# Exploring a minibinder for arylmalonate decarboxylase

The target is arylmalonate decarboxylase from *Bordetella bronchiseptica*.

Target sequence: MQQASTPTIGMIVPPAAGLVPADGARLYPDLPFIASGLGLGSVTPEGYDAVIESVVDHARRLQKQGAAVVSLMGTSLSFYRGAAFNAALTVAMREATGLPCTTMSTAVLNGLRALGVRRVALATAYIDDVNERLAAFLAEESLVPTGCRSLGITGVEAMARVDTATLVDLCVRAFEAAPDSDGILLSCGGLLTLDAIPEVERRLGVPVVSSSPAGFWDAVRLAGGGAKARPGYGRLFDES

Starting minibinder: MRKFTDYEVEVVAFAMRLAKRLDDPEKYLVRFLGDYLEVEDVEKLKEVVKRLKEAIEKGEFTNKVTREVLEEVLNQ

Modelled complex:
């Protein structure tokens, strides 16, 4: 049987190596993903400024490689200048490719809304400047950030070395500081969060949306094929 | 046409830089700015550009970074 009806999902990813994030194989082992690498130098506004305009060129490369949808798989890359910048970039990606396009920040919003989260506790990898930009972005989108706990990391590769126990503790601390929160955003696409999400949800009883898993979830939804993630990676995948 | 905020100018400048990477820059700018700033066609887009150039000449932008970004984009 040919796979012509299975959409290839294109992902613009921060590291230069251009590898599909490992979450994809765990969540959607049967879907074809391809990636293009931005070469982000640091997780700071200055680092984002150096690469953000090239996102359009990477989207076009993925389209030429056969992508049926394109996602910018960088959360702070898409939120750091606010909702209007995210929209300008998204529309430019669509115009460059003729394809449905999304960003990881849009994916996070879609995930939070799908789970009915309005008051959101923030657990992030970011430095405070980036945390403030995230809170402002969420507020522009009619969500209520309730507080933030963060790791203050600027190294792109350092994100992947944060262990599950640290991520669980970060989420718990963020939630306990504002226990009237409806859910938790565990933010930064470089964090390896799939094992943390179900543990936090089990302990706290509220949903957790995480950047990279939400990015995959949203891009797969945008592709329109009705594919479902493997079960057990949290309420976003099991309940929506 | 109303006075633009510094943030709106930054958004327009960013959109204009993205547009230079596209096959049809004017189509993109009308599509994006039609929603964001109520720019409905190419003639309105020309008016926005003219208004921004005039604002620079009159010193209406007090934020130096915003003014320099806009000047760079408009002179390309």
């Amino acid at each position: 049987m040919q796979q012509a009806s299975t959409p290839t999902i294109g992902m613009i990813v921060p590291p230069a190596a251009g590898l599909v994030p490992a979450d994809g194989a765990r969540l959607y082992p049967d879907l074809p993903f391809i990636a293009s690498g931005l070469g982000l130098g640091s997780v700071t506004p200055e680092g984002y400024d150096a690469v953000i305009e090239s996102v359009v060129d990477h989207a076009r490369r993925l389209q030429k490689q056969g992508a049926a949808v394109v996602s910018l798989m960088g959360t702070s890359l898409s939120f750091y200048r606010g909702a209007a910048f995210n929209a300008a970039l998204t529309v430019a990606m669509r115009e460059a490719t003729g394809l449905p396009c999304t960003t990881m920040s849009t994916a996070v919003l879609n995930g939070l809304r799908a789970l009915g989260v309005r008051r959101v506790a923030l657990a992030t990898a970011y430095i405070d400047d980036v945390n403030e930009r995230l809170a402002a972005f969420l507020a522009e989108e009619s969500l209520v950030p309730t507080g933030c706990r963060s790791l203050g990391i600027t190294g792109v590769e350092a994100m992947a070395r944060v262990d599950t126990a640290t991520l669980v503790d970060l989420c718990v601390r963020a939630f306990e500081a504002a226990p009237d929160s409806d859910g938790i955003l565990l933010s930064c696409g470089g964090l390896l969060t799939l094992d943390a999400i179900p543990e936090v949800e089990r302990r706290l009883g509220v949903p957790v949306v995480s950047s990279s898993p939400a990015g995959f979830w949203d891009a797969v939804r945008l592709a329109g094929g009705g594919a479902k993630a493997r079960p057990g990676y949290g309420r976003l995948f099991d309940e929506s | 046409m109303r006075k633009f905020t510094d943030y709106e100018v930054e958004v327009v400048a960013f959109a204009m830089r993205l547009a230079k990477r596209l096959d049809d820059p004017e189509k993109y700018l009308v599509r994006f700015l039609g929603d964001y700033l109520e720019v409905e066609d190419v003639e309105k887009l020309k008016e926005v550009v003219k208004r921004l150039k005039e604002a620079i000449e009159k010193g209406e932008f007090t934020n130096k970074v915003t003014r320099e970004v806009l000047e760079e984009v408009l002179n390309q």

All structures and outcomes here come from computation, and none has been measured in an experiment.

## Mutant 1: Y7L

Tyr7, in the binder's first helix, hydrogen bonds to the backbone of target Arg81 and rests against Ala84 and Phe85. If Y7L is tested, it should come out about level with the starting design, which remains the baseline.

Leucine cannot make that hydrogen bond and only grazes target Phe85, so the tyrosine's contacts seem dispensable in this setting.

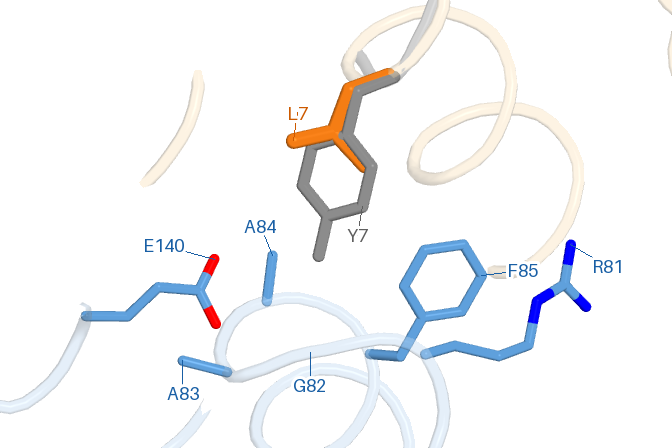
Y7L near target Arg81, Ala84 and Phe85, with the old side chain in gray, the new one in orange and target residues in blue. Only one of the repeated predictions is pictured each time, with dashes for its possible hydrogen bonds; a bond that most other predictions lack is treated as absent in the text.

## Mutant 2: E26L and K27H

In the binder's second helix, Glu26 has no lasting contact with the target, while Lys27 forms a salt bridge with target Glu95. With E26L and K27H, the binder is expected to bind about as tightly, and the baseline stays.

Leu26 also finds no steady partner, and His27 hydrogen bonds to target Glu95. One polar contact probably stands in for another.

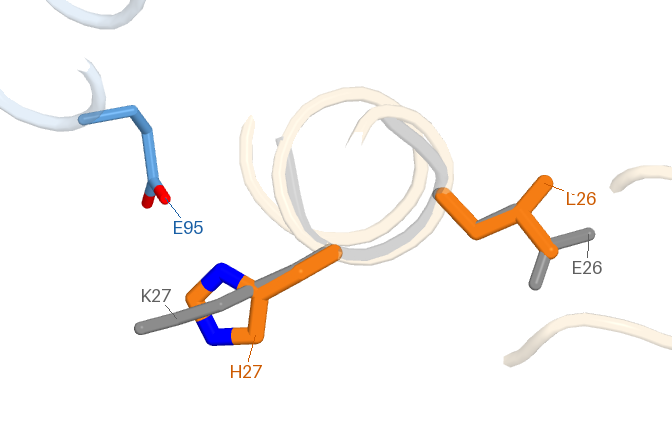
E26L and K27H, shown with target Glu95.

## Mutant 3: L18D

Binder Leu18, in the first helix, nestles among target Glu53, Ala88, Leu89 and Ala92. L18D leaves predicted affinity far lower and is dropped.

The binder can no longer be placed reliably on the target. A likely cause is the cost of burying a negative charge in a largely nonpolar patch, next to an acidic residue.

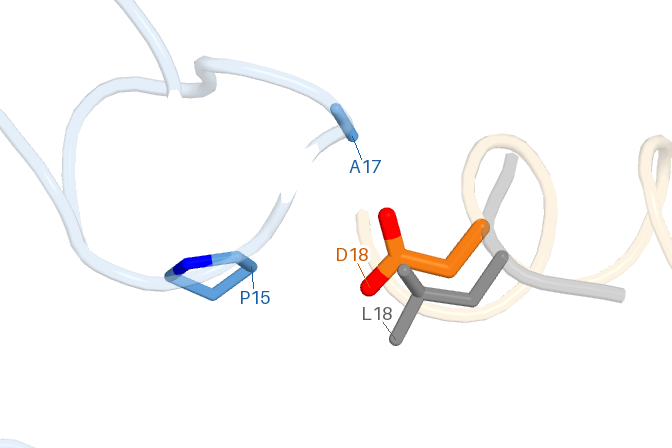
L18D with target Pro15 and Ala17, the baseline overlaid on the mutant's pose.

## Mutant 4: V11M, R17N and L22V

On the binder's first helix, Val11 touches target Ala84 and Phe85, and Arg17 forms a salt bridge with target Glu53. Leu22, in the following loop, meets target Ala92, Glu95 and Ala96. The prediction for V11M, R17N and L22V together is impaired binding, so none is kept.

Met11 retains the same partners, Asn17 trades the salt bridge for a hydrogen bond, and Val22 no longer reaches target Glu95. Binder Tyr7 also loses its hydrogen bond, although binder Asp23 gains a salt bridge to target Arg60. The shorter side chains at 17 and 22 may be responsible, but the three effects cannot be separated.

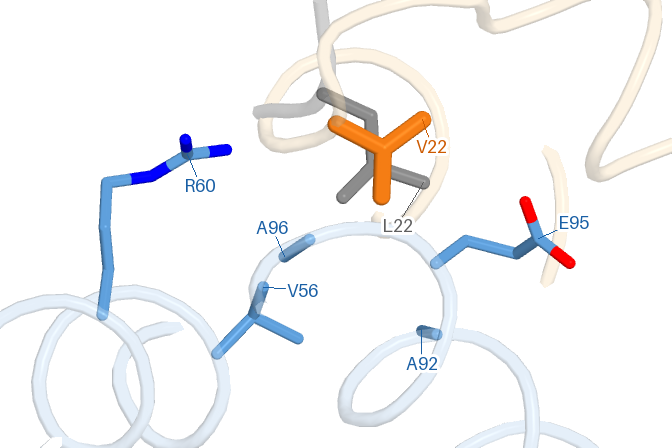
L22V among target Val56, Arg60, Ala92, Glu95 and Ala96.

## Mutant 5: Y28W and R31W

Tyr28, on the binder's second helix, hydrogen bonds to the backbone of target Ala88 and lies against Val91, Ala92 and Glu95. Binder Arg31 touches target Val91 and forms a salt bridge with Glu95. For Y28W with R31W, predicted binding moves upward, and this mutant becomes the baseline.

Trp28 keeps the packing without the hydrogen bond, and Trp31 leans on target Val91. The salt bridges from binder positions 27 and 31 both disappear, while binder Tyr7 gains a hydrogen bond to the backbone of target Ala84. Broader nonpolar cover around target Val91 may outweigh the losses, though neither tryptophan can be credited alone.

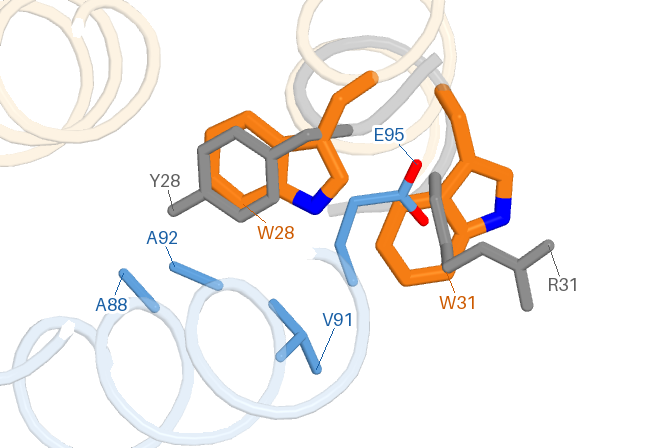
Y28W and R31W beside target Ala88, Val91, Ala92 and Glu95.

## Mutant 6: Y7L and W28I

Binder Tyr7 now hydrogen bonds to the backbones of target Arg81 and Ala84, and binder Trp28 covers target Val91, Ala92 and Glu95. If Y7L and W28I are tested together, they should fall far behind the baseline, which stands.

No dependable binding arrangement emerges. Since Y7L makes little difference in the starting design, suspicion falls on Ile28, whose branched side chain may be a poor replacement for a flat ring. Tyr7 could also matter more in this background.

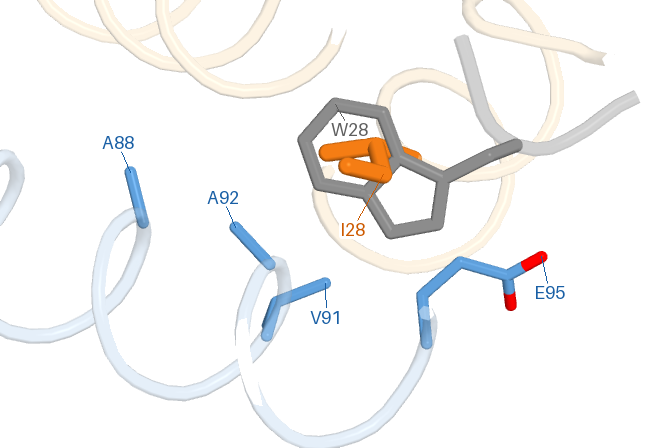
W28I with target Ala88, Val91, Ala92 and Glu95.

## Mutant 7: Y7K, R21K and W28D

Binder Tyr7 sits against target Arg81, Ala84 and Phe85, and Trp28 against target Val91, Ala92 and Glu95. Arg21, ending the binder's first helix, forms a salt bridge with target Asp57, touches Val56 and hydrogen bonds to Glu53 and Arg60. With Y7K, R21K and W28D, the binder is expected to bind far less tightly, and all three are discarded.

The modelled complex is too uncertain to yield contacts. Asp28 would put a negative charge beside target Glu95 and remove a ring from a nonpolar surface, a plausible cause, but either lysine may contribute.

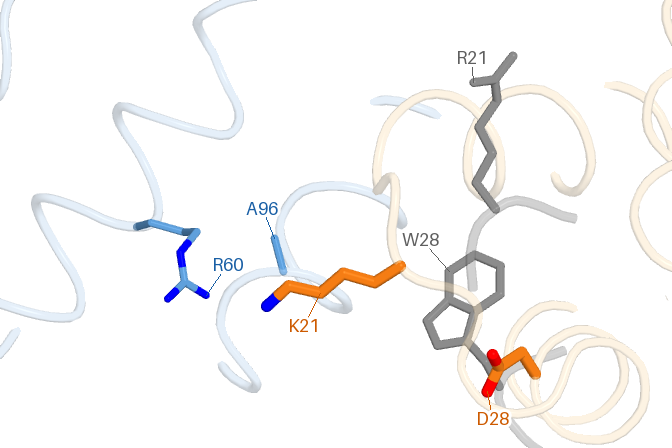
R21K and W28D with target Arg60 and Ala96, the baseline overlaid on the mutant's pose.

## Mutant 8: W28F

This substitution changes only binder Trp28, the ring over target Val91, Ala92 and Glu95. It would seem that W28F leaves predicted affinity slightly higher, so Phe28 joins the baseline.

Phenylalanine touches the same three residues. Binder Lys27 regains its salt bridge to target Glu95, and binder Phe32 picks up target Ala87. The smaller ring may give its neighbors room to settle.

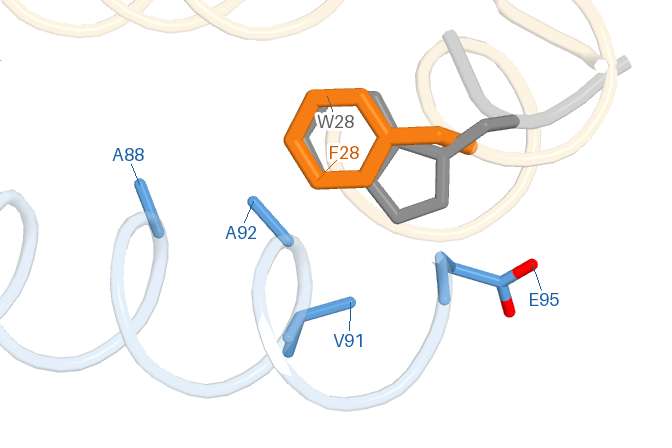
W28F against target Ala88, Val91, Ala92 and Glu95.

## Mutant 9: F14Y, R21Y and F28Y

Binder Phe14, in the first helix, contacts target Ile52, Phe85, Ala88 and Leu89. Binder Arg21 pairs with target Asp57, and Phe28 covers target Val91, Ala92 and Glu95. Modelling F14Y, R21Y and F28Y gives essentially unaltered binding, and the baseline holds.

Tyr14 loses target Ile52 and Leu89. Tyr21 gives up the salt bridge but still touches target Val56 and hydrogen bonds to Glu53. Tyr28 restores the hydrogen bond to target Ala88, and binder Glu10 gains a salt bridge with target Arg81. Gains and losses may simply cancel.

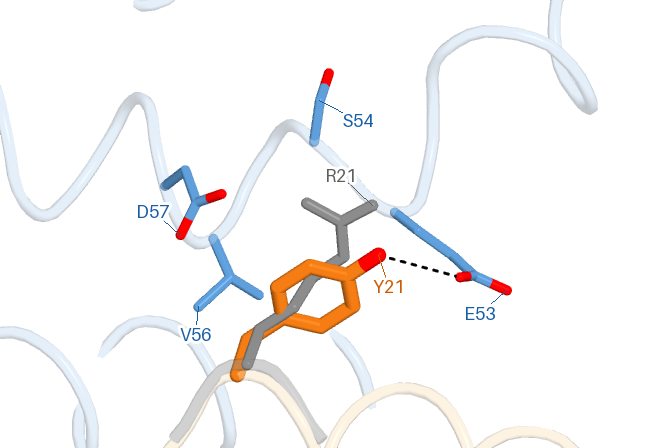
R21Y beside target Glu53, Ser54, Val56 and Asp57.

## Mutant 10: F32Y

Phe32, in the binder's second helix, fits against target Ala87, Ala88 and Val91. For F32Y, predicted binding heads sharply downward, so phenylalanine stays.

One added hydroxyl leaves the binder without a convincing placement. This nonpolar patch probably offers the group too little room, or no hydrogen bond to repay the loss of surrounding water.

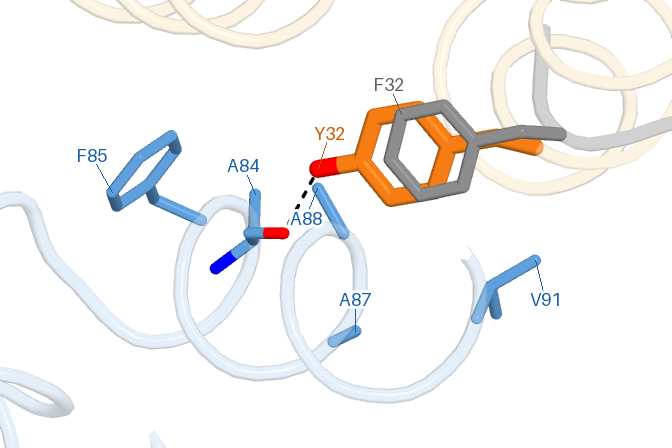
F32Y near target Ala84, Ala87, Ala88 and Val91.

## Mutant 11: K27H, F28Y and K58R

Binder Lys27 pairs with target Glu95, and Phe28 rests on target Val91, Ala92 and Glu95. Lys58, in the binder's third helix, makes no consistent contact. If K27H, F28Y and K58R are tested together, they should come out slightly ahead, and all three enter the baseline.

His27 both hydrogen bonds to target Glu95 and lies against it, while Tyr28 adds a hydrogen bond to the backbone of target Ala88. Arg58 still has no regular partner. The new contacts may help, but the small gain cannot be assigned to one substitution.

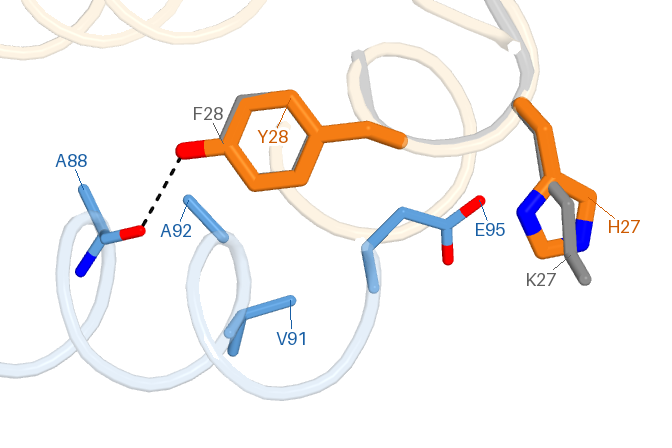
K27H and F28Y with target Ala88, Val91, Ala92 and Glu95.

## Mutant 12: Y28F

Y28F removes just the hydroxyl that links binder Tyr28 to the backbone of target Ala88. With this substitution, the binder is expected to bind about as tightly, so the baseline keeps tyrosine.

Phe28 still covers target Val91, Ala92 and Glu95, and binder Phe14 regains contact with target Leu89. The ring appears to matter more than the hydrogen bond.

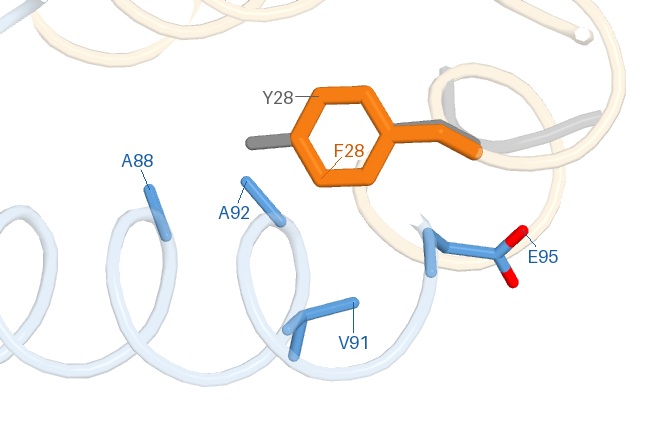
Y28F beside target Ala88, Val91, Ala92 and Glu95.

## Mutant 13: H27K

Binder His27 touches target Glu95 and hydrogen bonds to it. H27K seems to leave computed affinity about where it was, and histidine is retained.

Lys27 forms a salt bridge with the same glutamate. As mutant 2 suggests, the two ways of engaging it look roughly interchangeable.

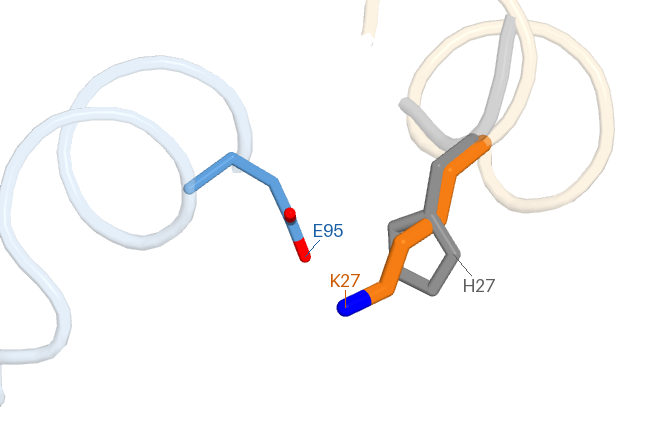
H27K next to target Glu95.

## Mutant 14: R21K, H27K and Y36N

Binder Arg21 engages target Glu53, Val56, Asp57 and Arg60, and His27 bonds to target Glu95. Tyr36, in the binder's second helix, rests on target Ala84. The prediction for R21K, H27K and Y36N is greatly impaired binding, and the baseline is unchanged.

Lys21 keeps the salt bridge to target Asp57 but loses Glu53, including the hydrogen bond to its backbone. Lys27 has no stable contact, and Asn36 only skims target Ala84, which binder Tyr7 and Val11 also leave. H27K is neutral alone, which points toward R21K, Y36N or the combination. Uncovering target Ala84 may be part of the cost.

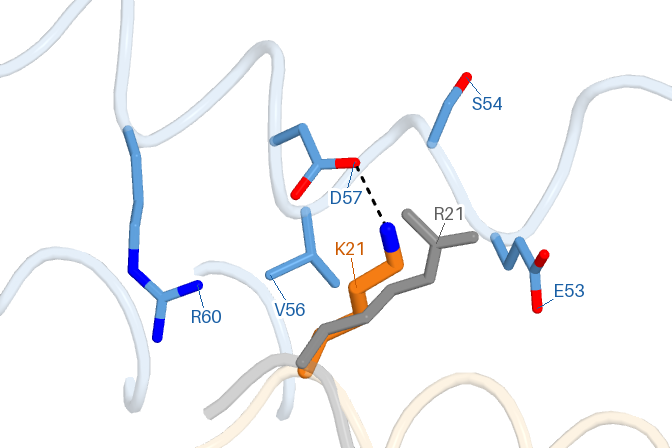
R21K among target Glu53, Val56, Asp57 and Arg60.

## Mutant 15: F14L and L18R

Binder Phe14 touches target Ile52, Phe85 and Ala88, while Leu18, one helical turn along, meets target Glu53, Ala88, Leu89 and Ala92. For F14L with L18R, predicted binding points steeply downward, and neither is carried forward.

The binder's position becomes uncertain. Arginine, like aspartate in mutant 3, probably brings a charge where a nonpolar side chain fits best, although losing the ring at position 14 may add to the damage.

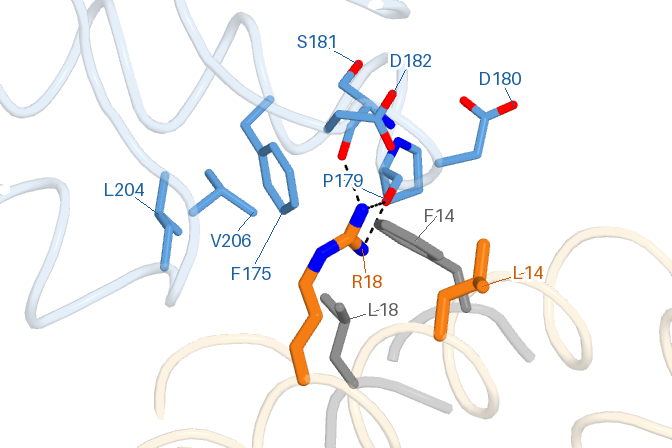
F14L and L18R with target Phe175, Pro179, Asp180 and Leu204, the baseline overlaid on the mutant's pose.

## The resulting design

The best design overall is mutant 11: MRKFTDYEVEVVAFAMRLAKRLDDPEHYLVWFLGDYLEVEDVEKLKEVVKRLKEAIERGEFTNKVTREVLEEVLNQ

It differs from the start by K27H, R31W and K58R, since position 28 has returned to tyrosine. Its interface is modelled with confidence, and it is predicted to bind far better than the starting design. Trp31 is a tempting explanation, but R31W is never tried alone, and the tryptophan is not among the steady contacts in the final structure. The contacts do not fully explain the gain.

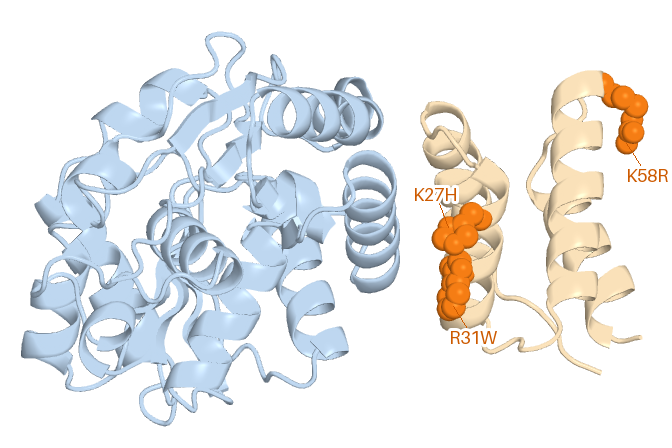
The final complex, with the target in pale blue, the binder in pale orange and the side chains that differ from the start as orange spheres.

## What this target wants from a binder

The predictions favor a nonpolar face laid along the target helix that runs from Ala84 to Ala96. Binder Phe14, Leu18 and Phe32 form its center, with Tyr7, Val11, Leu22 and Tyr36 around them. Position 28 does best with an aromatic ring: phenylalanine and tyrosine are about equal, and tryptophan falls slightly behind phenylalanine. Tryptophan at 31 appears in every improved design and looks worth keeping.

At the edges, the favored designs offer polar partners to the target's acidic residues. Binder Arg17 and Arg21 meet target Glu53 and Asp57, though tyrosine at 21 is tolerated in one combination. Either histidine or lysine at 27 suits target Glu95.

The predictions argue most directly against aspartate at binder position 18 and tyrosine at 32. With less certainty, because the substitutions come in groups, they also discourage arginine at 18, isoleucine or aspartate at 28, and shortening several contacting side chains at once, as at 17 and 22 or at 21 and 36.